# Reading a nanobody interface on a ribosomal subunit interface protein

The starting design is a nanobody that lies across the β-strands of its target, the ribosomal subunit interface protein from Formosa, and reaches a helix beside them.

Target sequence: MELQFEYVNIPKNNYFEYLAEEHLNPLAKKFPIVIEAKVLFKVENTSVNIDNVCLINLKTKESSIVVEAHETSIEQAIHKTSKSLENELQNTYKNN

Starting nanobody: QVQLVESGGGMVQPGGSLRLSCAASGFTPRSLLDSWVRRAPGKGPEWVSDIWTREGPTYYADSVKGRFTISRDNAKNTLYLQMNSLKPEDTALYYCVKHYIISGLPHESWGQGTQVTVSS

Backbone model:
């Protein structure tokens, strides 16, 4: 599937892109209605902690699914958003 | 409970311009991503443009790049689409779509659409 990446307040990182591909490409094989995904990585320092954010806009032929996760690492945020997308795709398309 | 109302559609000659607006009524959580989607007669949805509401990056379908501009008024959570150099193939019902998270789950809200007709 086609993936596009955006970075806000962090430099481009090929490892994050690799991980996102490893999580998302299987979803496109499992759910052929998936066309593309736009992925945004963001890091924000707060007075309390570092906020690592992954946002995904997953486009299908008929709709889109937008998910977000805030985690202690970008890797965990990728995992959580990918899990959320899988759950939503299964709920919408698996039983029909 | 969330209601989205599009406005600014109408009839225009080729080459003309229109500006679409999308207002939310009632209490609305801040959306993550806003979109304009159009549906031409007899066709499925076409995703025209997206904007990440906090981060700012935008997206455009190839068919509208350079002619359309998406923007927001963040204070009012209002979405706009400036459409220039309109063509007959831009004729469609244009929907505002907002994406957000409620109780950990993704949701989207669609307006009822505003008609754009481009004809001689």
């Amino acid at each position: 599937m086609e993936l596009q990446f955006e970075y806000v307040n962090i430099p481009k990182n090929n490892y994050f892109e690799y991980l996102a591909e490893e999580h998302l490409n299987p979803l496109a094989k499992k759910f052929p209605i998936v066309i593309e995904a736009k992925v945004l990585f963001k890091v924000e320092n707060t007075s309390v902690n570092i906020d690592n954010v992954c946002l995904i806009n997953l486009k299908t032929k008929e709709s889109s699914i937008v998910v977000e996760a805030h985690e202690t690492s970008i890797e965990q945020a990728i995992h959580k958003t990918s899990k959320s997308l899988e759950n939503e795709l299964q709920n919408t398309y698996k039983n029909n | 409970q969330v209601q989205l109302v599009e406005s600014g559609g109408g009839m225009v000659q080729p080459g003309g311009s229109l500006r679409l607006s999308c207002a939310a009524s009632g209490f609305t959580p801040r959306s993550l991503l806003d979109s304009w989607v159009r549906r031409a007669p007899g066709k499925g949805p076409e995703w025209v443009s997206d904007i990440w509401t906090r981060e700012g990056p935008t997206y455009y379908a190839d068919s509208v790049k350079g002619r359309f501009t998406i923007s927001r008024d963040n204070a009012k959570n209002t979405l706009y689409l400036q459409m220039n150099s309109l063509k007959p193939e831009d004729t469609a019902l244009y929907y505002c779509v907002k994406h957000y998270i409620i109780s950990g789950l993704p949701h989207e809200s669609w307006g009822q659409g505003t008609q754009v007709t481009v004809s001689s």

All structures and binding outcomes here are a model's predictions, not measurements. Numbering runs sequentially along each chain, without an antibody scheme, and residues belong to the binder unless marked as the target's.

In CDR2, W52 rests on target L40, L55, I56, N57 and V66, while D50 and E55 form salt bridges with target K59 and K42, respectively. L32 and L33 of CDR1 both meet target V66, as does H99 of CDR3. Further along CDR3, P106 touches target I65 and V67 on a strand and target E88 on the helix. Each trial is compared with the baseline, the best design so far.

## L105R

What happens when L105 in CDR3 becomes arginine? Predicted affinity rises, and L105R joins the baseline. The leucine has no lasting contact with the target, whereas the long, positive arginine forms a salt bridge with target E88, a likely source of the gain. R54 also loses its unfavorable closeness to target K42.

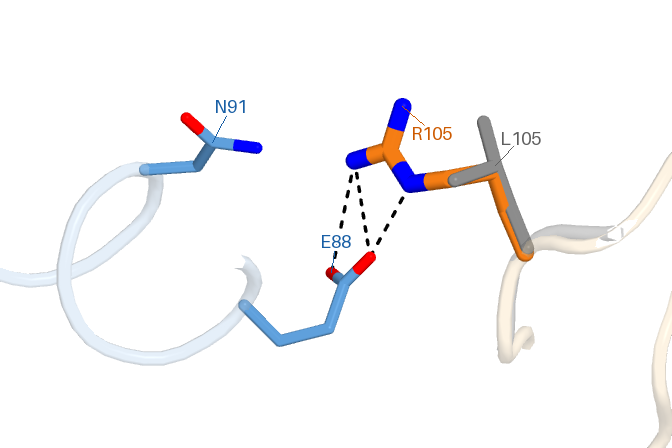
L105R beside target E88 and N91, with the old side chain gray, the new one orange and target residues blue. Here and below, any dashes link polar atoms that lie close in one sampled model; the text goes by what most predictions agree on, which may be fewer bonds.

## E55L

How does leucine compare with glutamate at position 55 in CDR2? E55L ranks worse and is dropped. The glutamate lies against target L40 and L55 and pairs with the charge of target K42. Leucine touches target V8 and makes a backbone hydrogen bond to target K42, which apparently cannot replace the salt bridge.

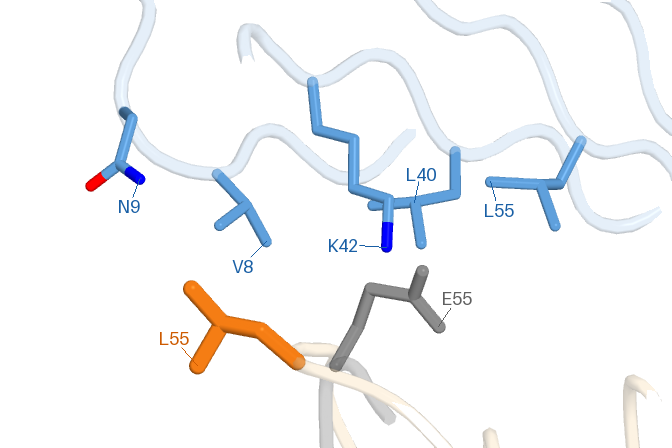
E55L with target V8, N9, L40, K42 and L55.

## L32E+Y59D

What do two new acids do, L32E in CDR1 and Y59D in CDR2? Predicted affinity falls sharply. D59 keeps the tyrosine's contact with target K38 and adds a salt bridge, but E32 gives up packing against target V66 and E68 and brings a negative charge near the latter. Repulsion may outweigh the new pairing, though neither swap is tested alone.

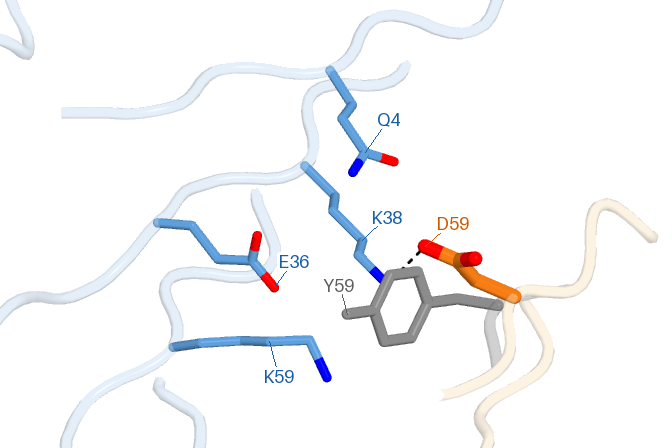
Y59D with target Q4, E36, K38 and K59.

## P57I+P106S

Suppose two prolines go, through P57I in CDR2 and P106S in CDR3: how does the design rank? It ranks better, and both swaps enter the baseline. I57 touches target E6 and L40, just as proline does. S106 hydrogen-bonds to the backbone of target V66 and, through its own backbone, to target E88. Proline has no amide hydrogen to donate, so these bonds are a plausible explanation, but the credit belongs to the pair.

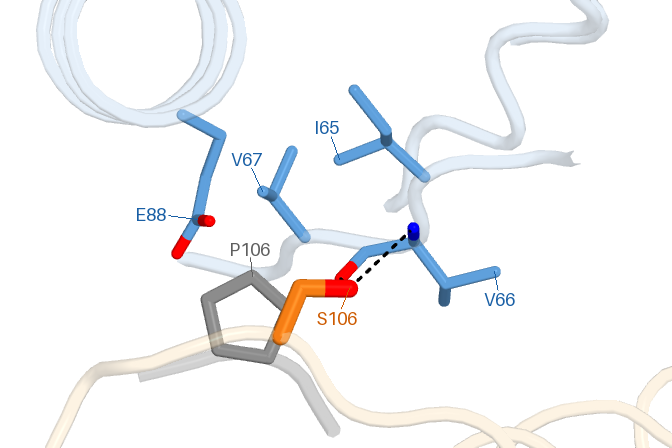
P106S with target I65, V66, V67 and E88.

## I101N+E108V

What follows from I101N+E108V, which makes one CDR3 site polar and another nonpolar? Predicted affinity is about the same, so the baseline stands. N101 only grazes target V67 and E68, where isoleucine sits snugly, and V108 loses the glutamate's hydrogen bond to the backbone of target S64. Either these contacts matter little, or a new bond from D50 to target N57 compensates.

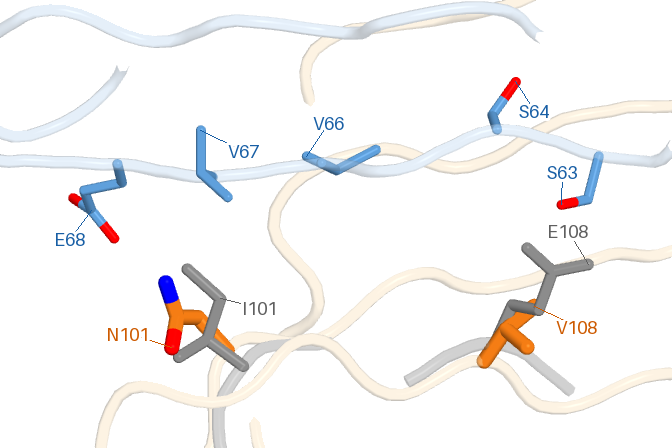
I101N+E108V with target S63, S64, V66, V67 and E68.

## L32R+H99M

Where does the design land with L32R in CDR1 and H99M in CDR3? It ranks about level, and neither swap is kept. R32 exchanges the leucine's packing for a salt bridge with target E68 and contact with target L55, but also nears the positive target K42. M99 keeps the histidine's contact with target V66 and adds target S64. Gains and costs may cancel.

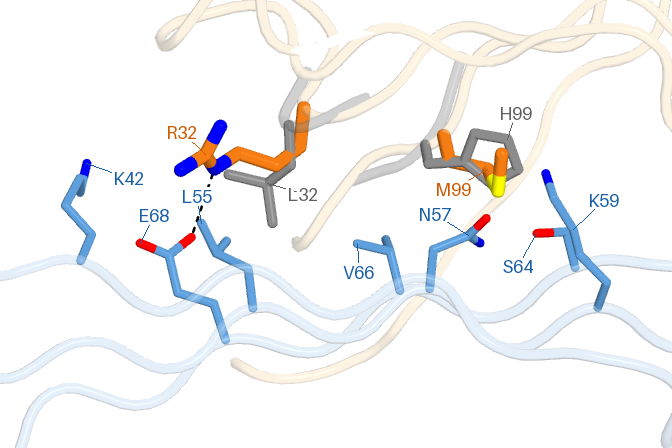
L32R+H99M among target residues including K42, L55, S64, V66 and E68.

## W52Y+S106D

How does the interface respond to W52Y in CDR2 with S106D in CDR3? The pair ranks far worse. Tyrosine still meets target L40 and L55 but loses the tryptophan's reach to target I56, N57 and V66. D106 preserves the serine's hydrogen bonds while placing an acid near target E88. Both the smaller ring and the added charge could contribute.

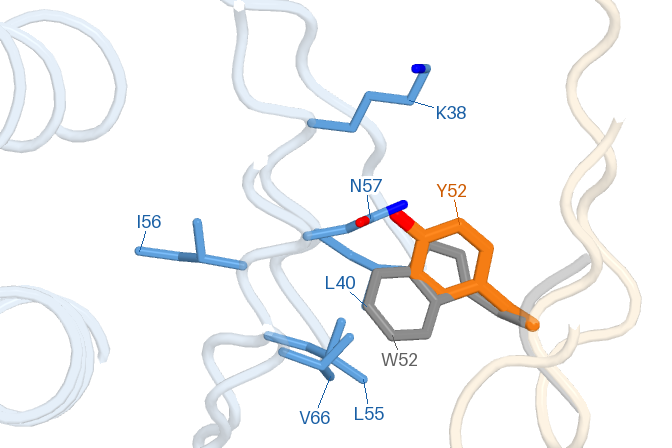
W52Y with target K38, L40, L55, I56, N57 and V66.

## L33A+E108D

What comes of shortening two side chains, with L33A in CDR1 and E108D in CDR3? Predicted affinity holds roughly steady, and the baseline stays. A33 leaves target V66 and scarcely reaches target N57, while D108 loses the hydrogen bond to the backbone of target S64. Neither original contact seems essential, although new ones elsewhere, including S35 with target K59, may hide a cost.

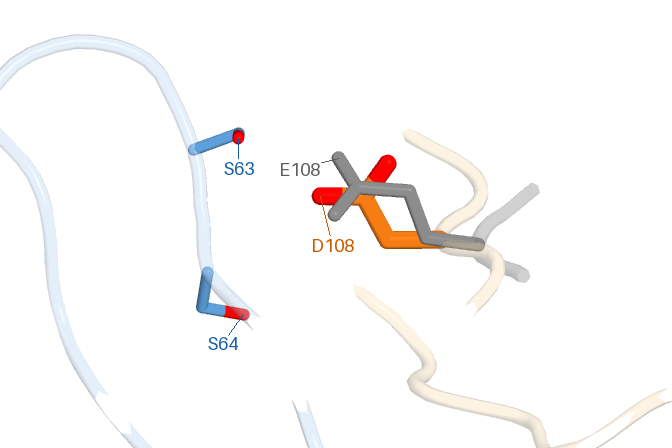
E108D with target S63 and S64.

## S35Y

What if the small S35 in CDR1 becomes tyrosine? Predicted affinity falls steeply. Serine makes no stable target contact, whereas the ring reaches target S64, and S106 loses its packing against target E88. These changes hardly explain so large a fall. The ring may crowd its own neighbors.

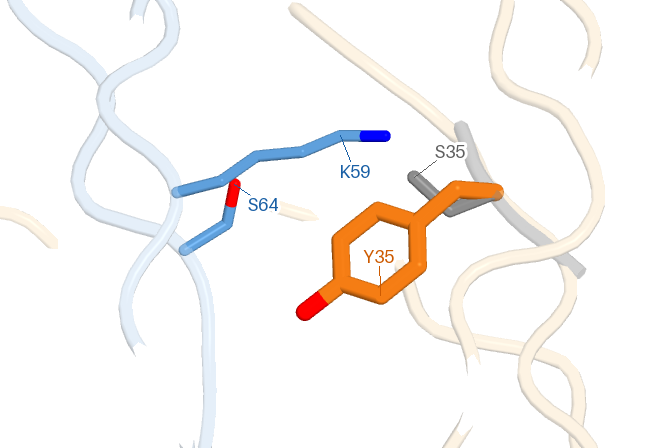
S35Y with target K59 and S64.

## W52F+Y100F

How do two phenylalanines fare, W52F in CDR2 and Y100F in CDR3? The design ranks worse. Position 100 has no regular target partner with either ring. F52 keeps target L40 and L55 but lets go of target I56, N57 and V66, making the loss of tryptophan the likelier cause.

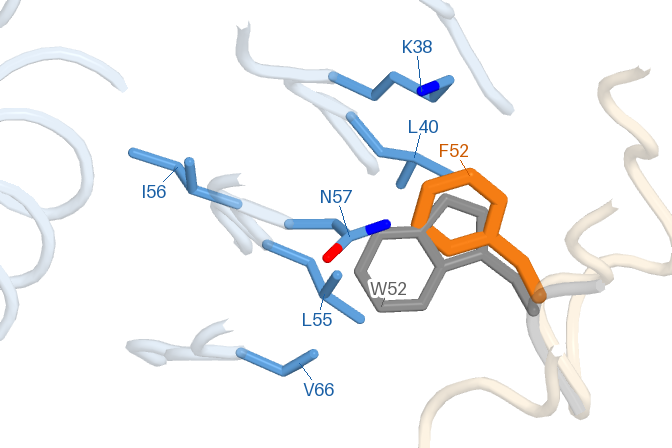
W52F with target K38, L40, L55, I56, N57 and V66.

## L32H

Which way does L32H in CDR1 move the ranking? It hardly moves, and leucine stays. Histidine replaces packing against target V66 and E68 with a hydrogen bond to that glutamate. A polar contact here seems to be worth about as much as a nonpolar one.

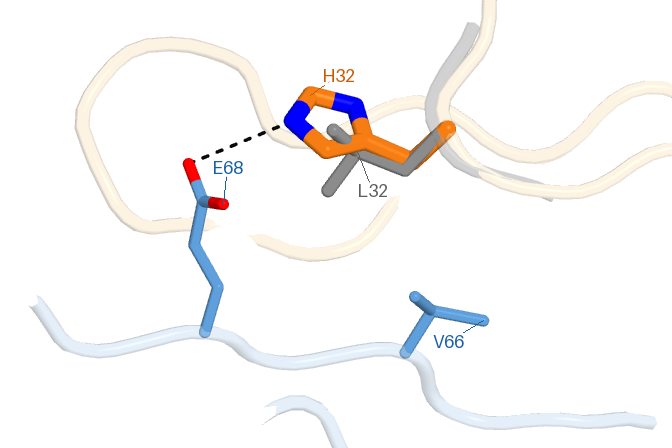
L32H with target V66 and E68.

## L32P+S106Y

What is the effect of L32P in CDR1 together with S106Y in CDR3? Predicted affinity falls. Proline only brushes the leucine's partners, target V66 and E68. Y106 spreads over target S64, I65 and V66, trading the serine's bond to the backbone of target V66 for one to that of target S64. Either a constrained CDR1 or bulk in CDR3 could be responsible.

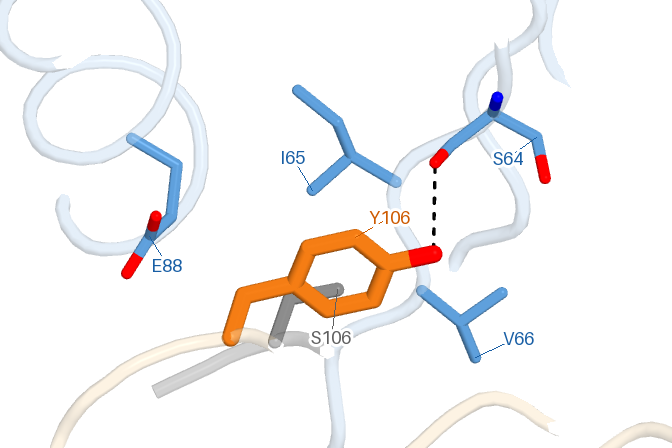
S106Y with target S64, I65, V66 and E88.

## H99W+E108Y

How does CDR3 take two large aromatics, H99W+E108Y? This variant ranks worse. W99 adds target S64 to the histidine's contact with target V66, while Y108 loses the glutamate's hydrogen bond and framework W47 parts from target S63 and S64. Those losses also occur in trials that rank level, so the contacts leave this result unexplained.

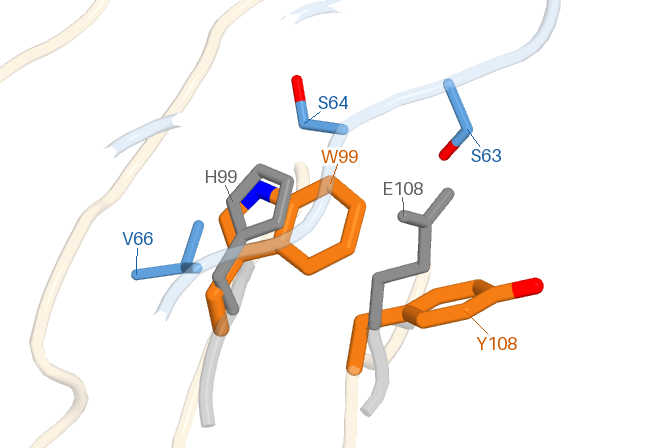
H99W+E108Y with target S63, S64 and V66.

## D50G+Y59W

What happens when D50G+Y59W removes one CDR2 side chain and enlarges another? The result is a fall in predicted affinity. Glycine cannot make the aspartate's salt bridges to target K38 and K59. W59 lies against both lysines but drops the tyrosine's contact with target E6. Packing against the lysines may be a poor substitute for balancing their charge.

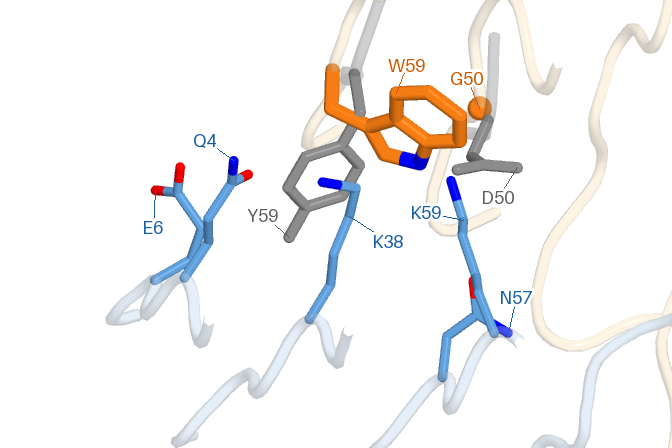
D50G+Y59W with target Q4, E6, K38, N57 and K59.

## L33T+S106F

Where do L33T in CDR1 and S106F in CDR3 leave the design? It ranks far worse. T33 keeps target V66 but loses target N57. F106 covers target S64, I65 and V66 without the serine's hydrogen bond to that strand, and R105 loses its salt bridge to target E88. The ring may displace the loop, though its effect is not isolated.

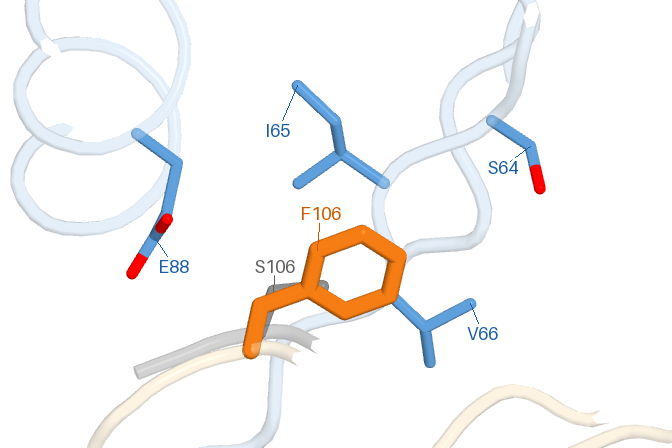
S106F with target S64, I65, V66 and E88.

## R105Y

How does tyrosine compare with the arginine now at position 105 in CDR3? R105Y leaves predicted affinity essentially unchanged, so arginine remains. The salt bridge to target E88 gives way to a ring resting against the same residue. Reaching this glutamate may matter more than matching its charge.

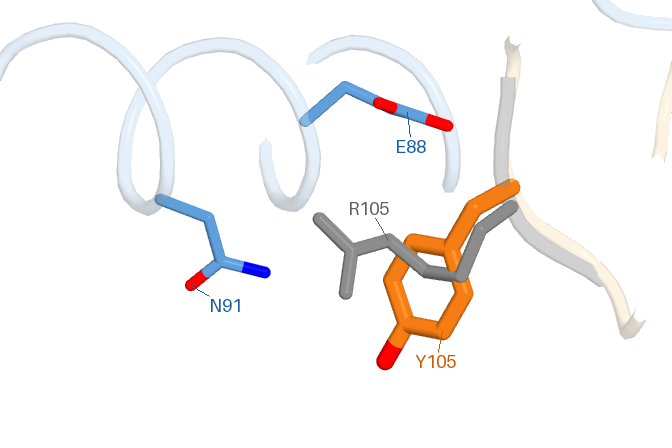
R105Y with target E88 and N91.

## W52I

What does W52I, a branched aliphatic chain in place of a CDR2 ring, do on its own? Predicted affinity falls a long way. Of the tryptophan's broad footprint, only faint contact with target L40 and L55 survives, and D50 loses its salt bridge to target K38. This single swap is the clearest evidence that the sheet favors a wide, flat side chain here.

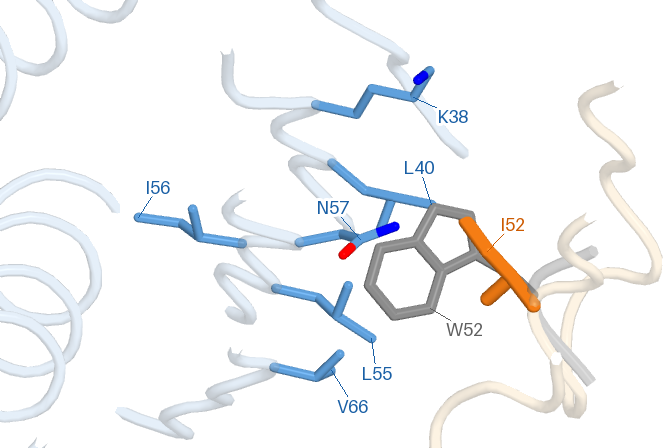
W52I with target K38, L40, L55, I56, N57 and V66.

## W52F+S106N

And if W52F in CDR2 is paired with S106N in CDR3? The combination ranks far worse. F52 meets target L40, L55 and N57 but misses target I56 and V66, while N106 keeps the serine's hydrogen bonds and adds contact with target I65. The drop exceeds that of W52F+Y100F, hinting that asparagine has a cost of its own, perhaps its size.

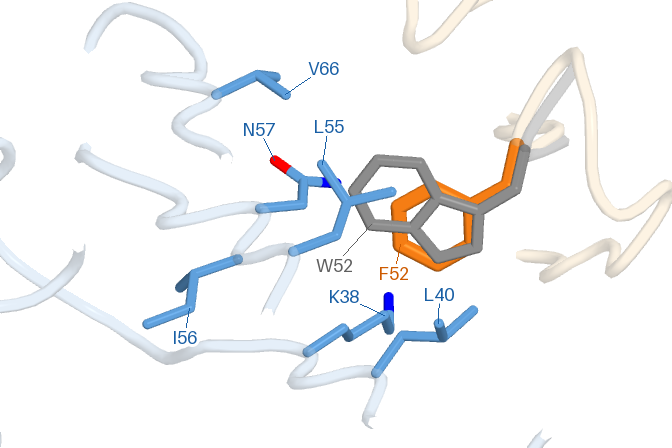
W52F with target K38, L40, L55, I56, N57 and V66.

## I101Y+S106A

What happens when I101Y+S106A enlarges one CDR3 side chain and trims another? Predicted affinity rises, and both swaps join the baseline. Y101 keeps the isoleucine's contacts with target V67 and E68 and extends to the helix, hydrogen-bonding to target S84. A106 loses the serine's bond to target V66 but retains its packing and backbone bond with target E88. The tyrosine's reach may explain the gain, though the swaps are only tested together.

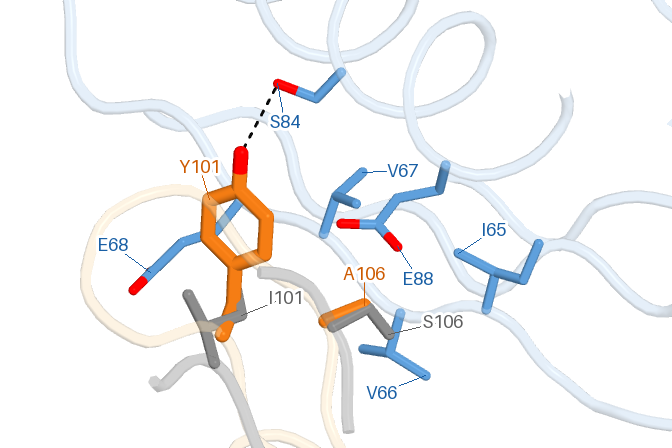
I101Y+S106A with target I65, V66, V67, E68, S84 and E88.

## The design with P57I+I101Y+L105R+P106A

This last baseline is the best overall. It ranks far better than the start, and its interface is predicted with confidence.

Final nanobody: QVQLVESGGGMVQPGGSLRLSCAASGFTPRSLLDSWVRRAPGKGPEWVSDIWTREGITYYADSVKGRFTISRDNAKNTLYLQMNSLKPEDTALYYCVKHYYISGRAHESWGQGTQVTVSS

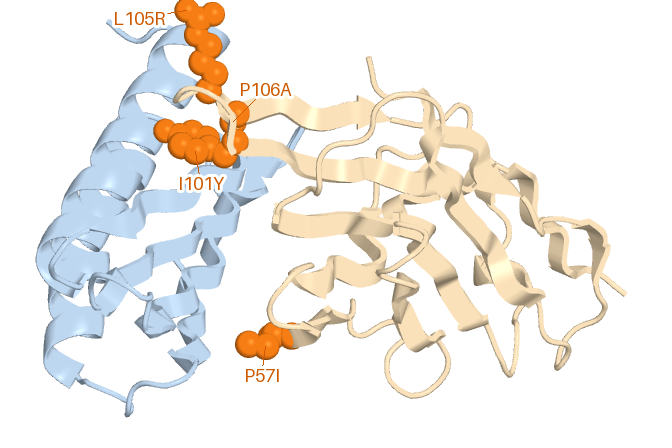
The whole final complex, with the target pale blue, the binder pale orange and side chains that differ from the start as orange spheres.

## What this target wants from a binder

On the sheet, the predictions favor tryptophan at 52, spanning target L40, L55, I56, N57 and V66. Around it they favor acids facing the lysines: D50 for target K38 and K59, and E55 for target K42.

Toward the helix, the preferred combination has tyrosine at 101 reaching target S84 and a small residue at 106, alanine or serine, whose backbone bonds to target E88. These preferences, like that for isoleucine at 57, come from paired swaps. Arginine and tyrosine rank alike at 105, and the arginine's salt bridge is not among the final design's main contacts. Positions 32, 33 and 108 appear to allow some variety.

The predictions argue against shrinking W52, removing the acids at 50 and 55, or putting tyrosine at 35. Less directly, they also disfavor an acid at 32 beside target E68, large aromatics at 99 and 108 together, and side chains larger than serine at 106, even when these touch more of the target.